A nanobody against a HEAT repeat surface

A protein surface that mixes greasy side chains with acidic ones poses a chemical problem. A binder has to cover the hydrophobic groups without burying the neighboring carboxylates away from water and hydrogen-bond partners. The target here, a HEAT repeat domain-containing protein from Pseudomonadota, presented such a surface on its helices and loops. Nothing described here was made or tested in a laboratory: the structures and the effects on binding are all predictions.

Target sequence: MSPVNVDEWLNEILSRDAMTFEEAYWGERPPANEAVPRILQALTAPLDSYTRGKLIELLGECEDLSVLHVLEKELLSPDESMQFWASLSIDALNSLAPWQKSST

Starting nanobody: QVQLQESGGGLVQAGGSLRLSCAASGNINSNMPMGWYRQAPGKEREFVAGIYRTITAYADSVKGRFTISRDNAKNTVYLQMNSLKPEDTAVYYCAARESIGSPAYWGQGTQVTVSS

Here is the predicted structure of the unmutated complex.
Amino acid sequence: MSPVNVDEWLNEILSRDAMTFEEAYWGERPPANEAVPRILQALTAPLDSYTRGKLIELLGECEDLSVLHVLEKELLSPDESMQFWASLSIDALNSLAPWQKSST
Amino acid sequence: QVQLQESGGGLVQAGGSLRLSCAASGNINSNMPMGWYRQAPGKEREFVAGIYRTITAYADSVKGRFTISRDNAKNTVYLQMNSLKPEDTAVYYCAARESIGSPAYWGQGTQVTVSS
């Protein structure tokens, strides 16, 4: 089984097409230790609210509480939409949402 | 299993308003993230608005014109669409997740057509 390419996966995650995003989100992901740094890097660029929000949502599933400070900072964003995405993410992180989604 | 039924679509002149409704039934709870997406023919399905508890989010293209709200007593989510433009013409889909991290359930869609 070929490992999921993090660059290709991230490109689909950044798609504005919700159906493309959903396929990548629910499919096999690259390992979190490869994906999370790339997600954090992508968040340093200017992004529309939805795309930024989807990246924030993914951080909530990384199974690593060290990202909590990033998520809590987003709750204070002047973009009120970030409160929506950060709240989803924080709740996912605290509920131990898994990084890989079951496909069995 | 969640069932979603959209209504309220129709034909409206540019500058006009419509209110879409999405009634949810089945295995539902008040904490389900819910939202609206839209898709024009030959185009990608795009996010429009979301609501989680009382917190809302909007696509940049609709901020200030569209408002999402929820009536938990009726298990219904609304999309108030003001200052409509021809580029808002699309099928509008309601979406919901049973929980954070679960797949989205989709409604069948309701057509909105904005004439110039």

Residues are numbered sequentially along each chain, without an antibody numbering scheme. In the starting model, the nanobody's CDR2 loop lay across target Phe84, Ser87 and Leu88 and reached Asp91, while CDR3 met target Glu22, Trp26, Leu88 and Ala92. The framework took part too, with its Arg45 bonded to target Asp17 and Ala18 and its Phe47 against target Tyr50 and Trp85. Each variant was built on the parent sequence, meaning the best design so far, and compared with it.

The first variant, p.Gly50Thr/p.Tyr52Asp/p.Ala57Asn, had much weaker predicted binding and no reliable pose. All three mutations lay in CDR2. In the parent, Gly50 grazed target Phe84, Ala57 rested on target Ser81 and Phe84, and Tyr52 covered target Phe84, Ser87 and Leu88 while hydrogen-bonding to Asp91. Swapping that ring for a carboxylate near an acid looked unfavorable, though the three effects could not be separated.

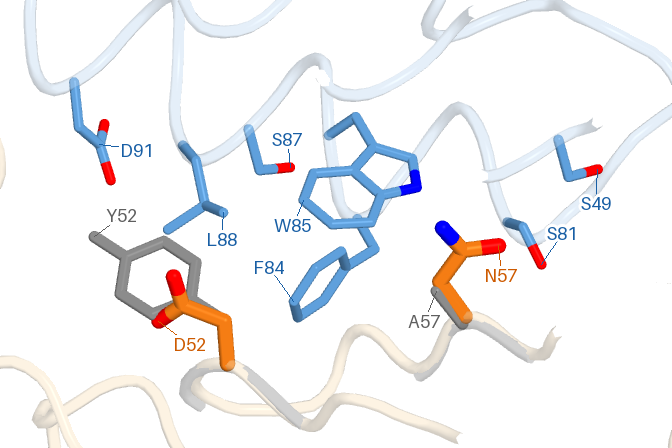
The p.Tyr52Asp and p.Ala57Asn mutations, laid onto the parent's pose near target Phe84, Leu88 and Asp91, with old side chains gray, new ones orange and target residues blue. The close-ups each come from a single predicted structure, whose polar contacts are dashed; some don't hold up in repeat predictions, and the text doesn't count them.

With p.Tyr52Trp, predicted binding was essentially unchanged, and tyrosine stayed. The indole covered the same target residues, Phe84, Ser87 and Leu88, and touched Asp91 without hydrogen-bonding to it. A broader ring may have made up for the missing bond.

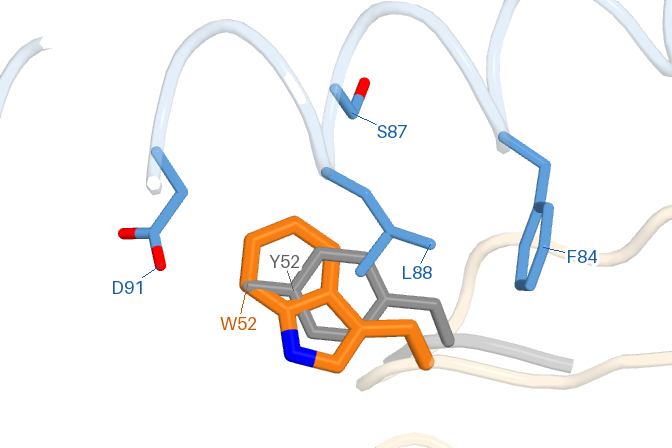
The p.Tyr52Trp mutation beside target Phe84, Ser87, Leu88 and Asp91.

In CDR3, p.Ile100Arg made predicted binding stronger and joined the parent sequence. Isoleucine had touched target Leu88 and Ala92, whereas arginine lay against Asp91 and Ala92. A positive charge plausibly suited that acidic edge, although no salt bridge formed there. Other loop contacts changed as well. The nanobody's Ser102 gained a hydrogen bond to target Glu22 and contact with Tyr25, while its Arg97 lost a salt bridge to Glu22.

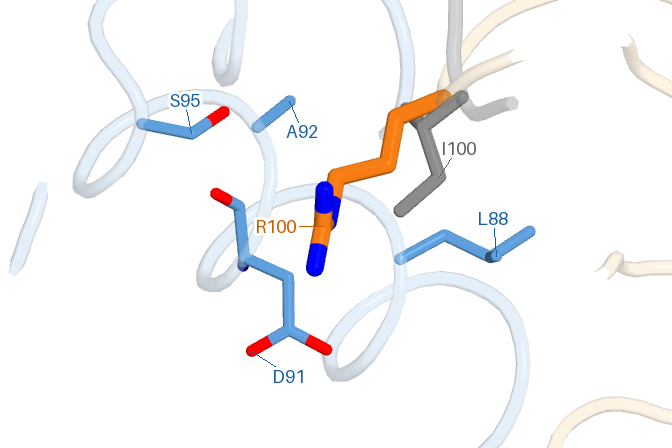
The p.Ile100Arg mutation with target Leu88, Asp91, Ala92 and Ser95.

The mutation p.Gly50Trp left predicted binding far weaker, with no dependable placement of the nanobody. Glycine, at the start of CDR2, had only brushed target Phe84. Such a sparse contact can look like a cavity waiting to be filled, but there was probably too little room for an indole.

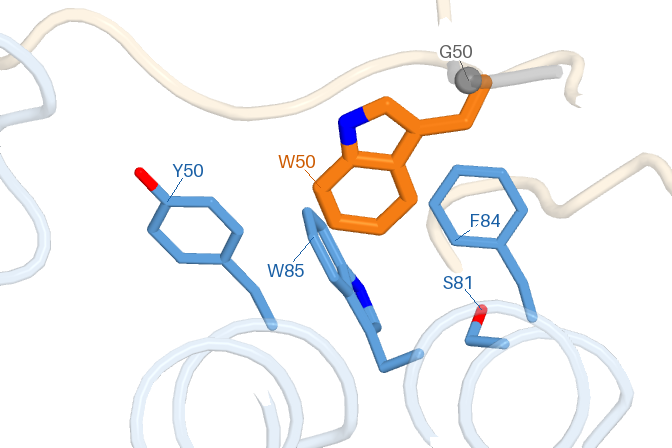
The p.Gly50Trp mutation among target Tyr50, Ser81, Phe84 and Trp85.

Predicted binding was weaker for p.Ser102Arg. This CDR3 serine had hydrogen-bonded to target Glu22 and met Tyr25 through both packing and a backbone hydrogen bond. Arginine kept none of that and only skimmed target Trp26. Despite the acid nearby, the long cation apparently could not take the place of a short hydroxyl.

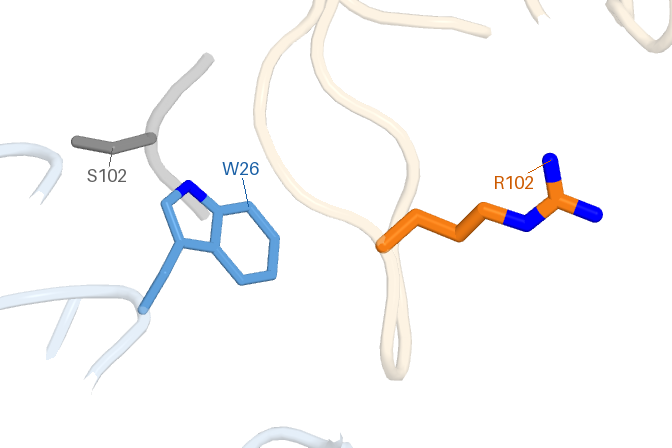
The p.Ser102Arg mutation near target Trp26, with the parent laid onto the variant's pose.

At the same position, p.Ser102Asp gave much weaker predicted binding, and the pose became uncertain. Aspartate would have put a negative charge where serine had bonded to target Glu22, with target Glu57 also close, so repulsion was a likely cause.

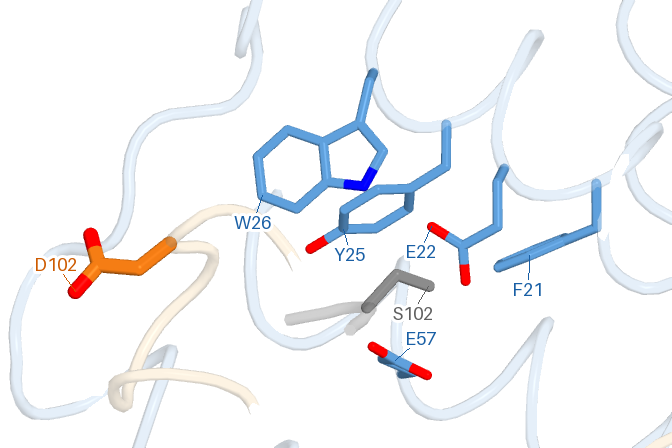
The p.Ser102Asp mutation, laid onto the parent's pose near target Glu22, Tyr25, Trp26 and Glu57.

For p.Gly50Asn/p.Ser102Glu/p.Pro103Asp, predicted binding was far weaker, and no trustworthy complex emerged. The parent's Ser102 had bonded to target Glu22, and the backbone of its Pro103 to target Trp26. Two new acids there may have been repelled, but the added side chain at nanobody position 50, beside target Phe84, could also have been responsible.

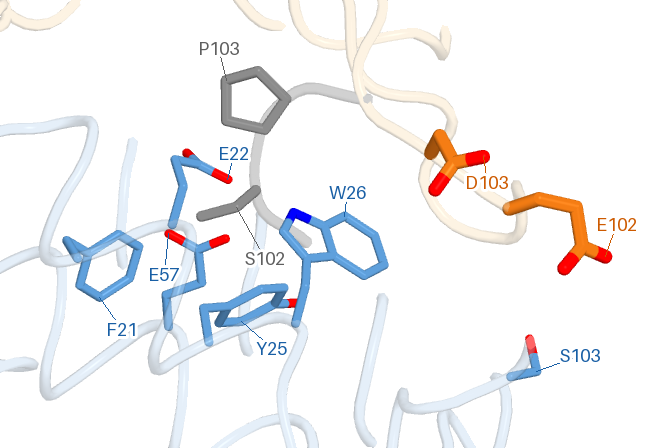
The p.Ser102Glu and p.Pro103Asp mutations, laid onto the parent's pose near target Glu22, Tyr25 and Trp26.

Combining p.Tyr52Gln/p.Tyr58Gln/p.Ser102Asn produced much weaker predicted binding and an unresolved pose. Glutamine could hydrogen-bond, but lacked the flat face that Tyr52 had laid over target Phe84 and Leu88. The variant also altered Tyr58, whose backbone had bonded to target Ser81, and the serine beside target Glu22, so no single cause stood out.

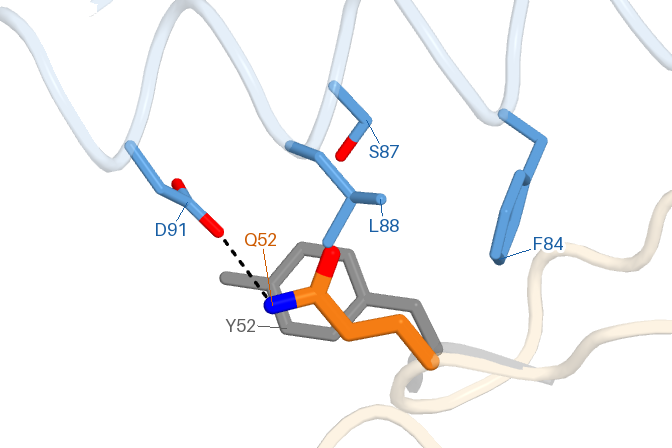
The p.Tyr52Gln mutation facing target Phe84, Ser87, Leu88 and Asp91.

The variant p.Gly50Leu/p.Tyr58His/p.Ser102Ala was predicted to bind more weakly. Leucine did fit against target Phe84 and Trp85, but the nanobody's Phe47 lost its own contact with Trp85, suggesting that one contact had displaced another. His58 lacked the earlier backbone bond to target Ser81. Ala102 leaned on target Tyr25 and Trp26 without either of serine's hydrogen bonds. Any of these losses could have mattered.

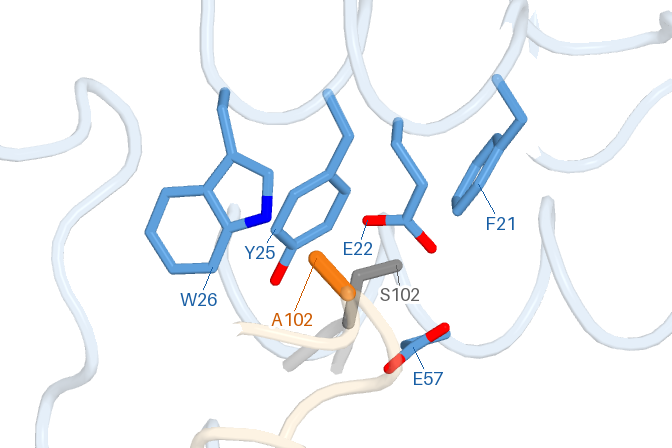
The p.Ser102Ala mutation with target Glu22, Tyr25 and Trp26.

On its own, p.Tyr52Met made predicted binding much weaker and left the pose in doubt. Methionine was hydrophobic but flexible, and offered neither tyrosine's ring nor its hydrogen bond to target Asp91. Since tryptophan had managed without that bond, the missing aromatic surface over target Phe84 and Leu88 seemed the better explanation.

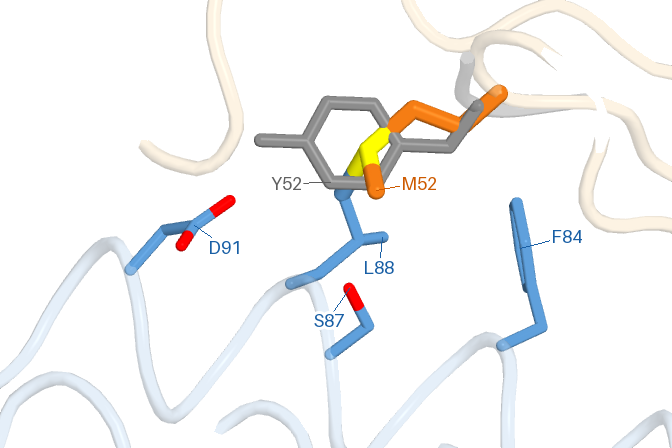
The p.Tyr52Met mutation near target Phe84, Ser87, Leu88 and Asp91.

Within CDR2, p.Ile51Leu/p.Tyr52Phe/p.Ala57Tyr led to far weaker predicted binding, with no convincing pose. Ile51 had made only glancing contact with target Phe84. Phe52 retained a ring but lacked the hydroxyl for target Asp91, and Tyr57 put a bulky group where alanine had sat against target Ser81 and Phe84. Crowding was plausible, but phenylalanine was never tried alone at position 52, so a ring there could not be assumed sufficient.

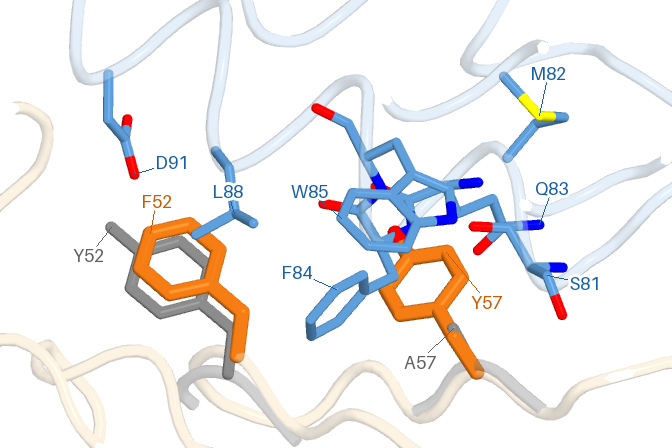
The p.Ala57Tyr and p.Tyr52Phe mutations, laid onto the parent's pose near target Ser81, Phe84, Leu88 and Asp91.

With p.Arg53Ile/p.Arg100Thr/p.Ser102His, predicted binding came out weaker. In CDR3, Thr100 hydrogen-bonded to target Tyr25 and Glu61, and His102 kept a bond to target Glu22 while touching Phe21 and Tyr25. However, Ile53 in CDR2 could not replace arginine's salt bridge to target Asp91, and framework Arg45 lost its backbone bonds to target Asp17 and Ala18. Those losses, and the removal of both cations beside Asp91, may have outweighed the new contacts.

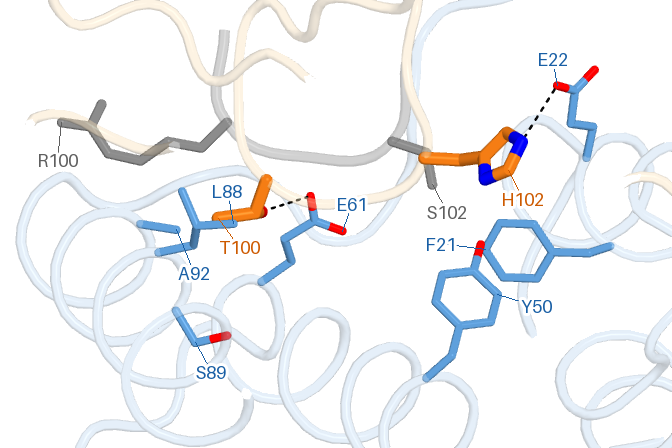
The p.Arg100Thr and p.Ser102His mutations with target Phe21, Glu22, Glu61, Leu88 and Ala92.

Predicted binding became stronger with p.Arg53Lys, which was carried forward. Lysine made the same salt bridge to target Asp91 that arginine had. The charge pairing survived, but the contacts did not explain why lysine was preferred.

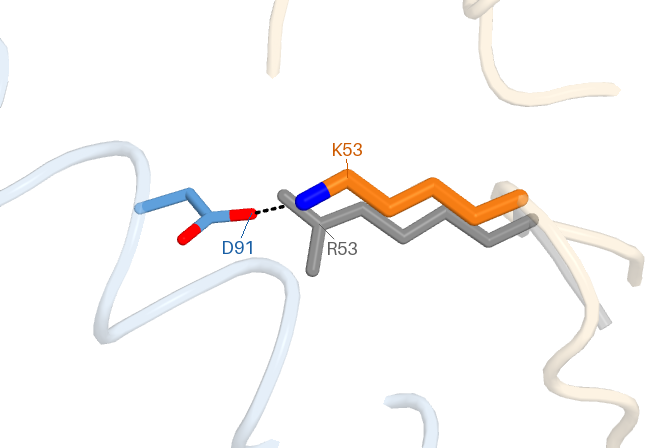
The p.Arg53Lys mutation opposite target Asp91.

Nearby in CDR2, p.Ile55Phe gave stronger predicted binding and entered the parent sequence. Isoleucine had rested on target Gln83 and Phe84, and phenylalanine kept both contacts while extending to Ser87. The wider ring probably covered more of the helix face, enough to offset a lost contact between the nanobody's Trp106 and target Glu22.

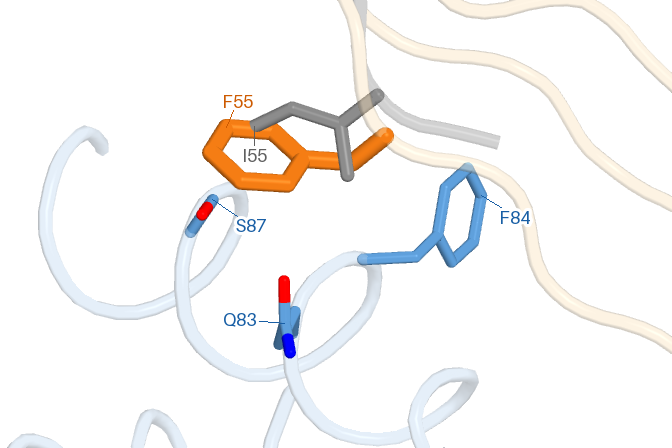
The p.Ile55Phe mutation against target Gln83, Phe84 and Ser87.

In CDR1, p.Ile28Val left predicted binding about the same and was not retained. Neither side chain made lasting contact with the target, so removing one carbon presumably had little to disturb.

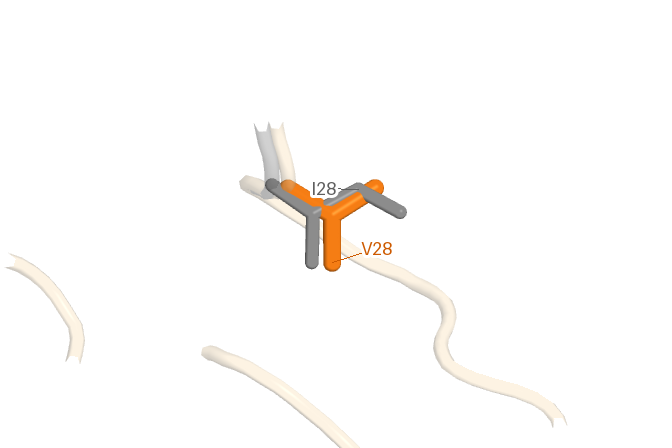
The p.Ile28Val mutation, with no target residue close enough to draw.

Tried alone, p.Ser102Ala yielded weaker predicted binding. By then, the serine was hydrogen-bonded to target Glu22, made backbone bonds to target Tyr25 and Glu57, and nestled against Tyr25 and Trp26. Alanine retained only a light touch on Trp26. Small size was evidently not enough, and the hydroxyl may have helped hold this stretch of CDR3 in place.

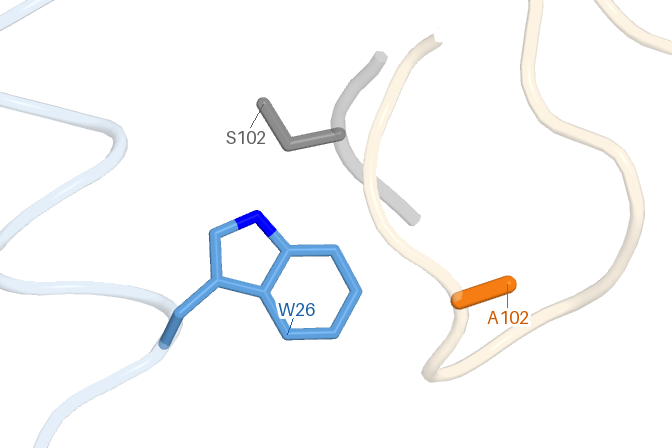
The p.Ser102Ala mutation near target Trp26, with the parent laid onto the variant's pose.

The combination p.Ala57Gly/p.Ser99Arg/p.Ala104Phe made predicted binding stronger and was adopted. In CDR3, Phe104 reached target Glu22 where alanine had made no lasting contact, while position 99 stayed clear of the target as either serine or arginine. In CDR2, Gly57 gave up most of alanine's contact with target Ser81, Phe84 and Trp85. Elsewhere, the nanobody's Phe55 reached target Leu75, and its Asp60 and Lys63 hydrogen-bonded to target Ser49. Its Ser102 lost the bond to target Glu22 and the packing on Tyr25, so those were not indispensable. Removing a methyl group may have let CDR2 settle differently, but no one mutation could be credited.

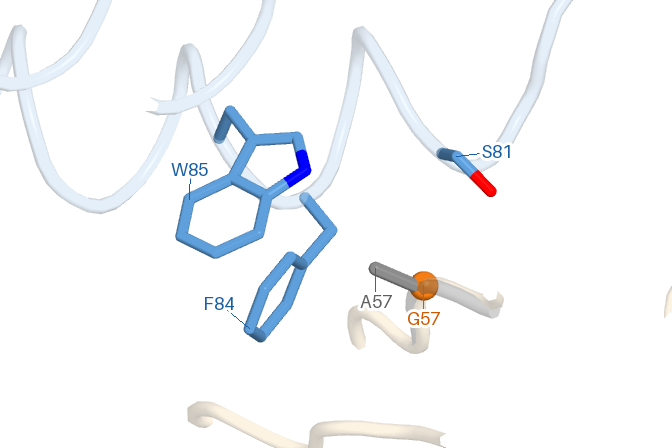
The p.Ala57Gly mutation beside target Ser81, Phe84 and Trp85.

That variant was the best overall, carrying p.Arg53Lys/p.Ile55Phe/p.Ala57Gly/p.Ser99Arg/p.Ile100Arg/p.Ala104Phe. Its predicted binding was much stronger than that of the starting nanobody, and its interface was modelled with confidence.

Final nanobody: QVQLQESGGGLVQAGGSLRLSCAASGNINSNMPMGWYRQAPGKEREFVAGIYKTFTGYADSVKGRFTISRDNAKNTVYLQMNSLKPEDTAVYYCAARERRGSPFYWGQGTQVTVSS

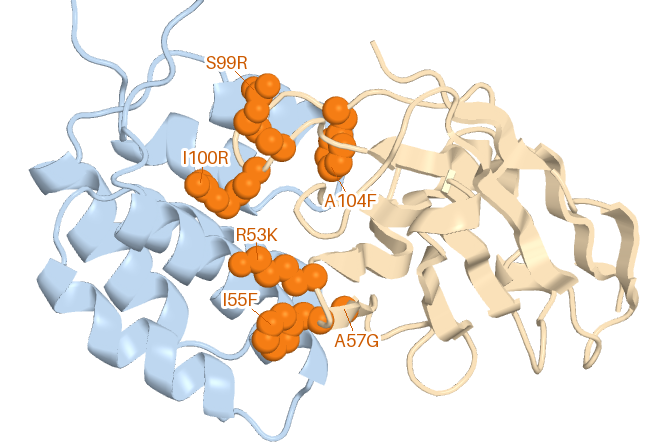
The whole final complex, with the target pale blue, the nanobody pale orange and side chains that differ from the start shown as orange spheres.

The predictions favored aromatic cover for the target helix bearing Phe84, Ser87 and Leu88, supplied by tyrosine or tryptophan at nanobody position 52 and phenylalanine at 55. Beside target Asp91 they favored cations, with Lys53 forming a salt bridge and Arg100 lying along the helix, where it finally hydrogen-bonded to target Ser95. The final model also relied on framework contacts that were never mutated: Arg45 with target Asp17 and Ala18, Phe47 with target Tyr50 and Trp85, and Lys63 with target Asp79.

In the nanobody, glycine was favored at position 50, a small residue at 57 and serine at 102, although the evidence at 57 came only from combined mutations. The changes to avoid, according to the predictions, were bulk at position 50, a non-aromatic side chain at 52, and replacement of Ser102, especially with an acid facing target Glu22.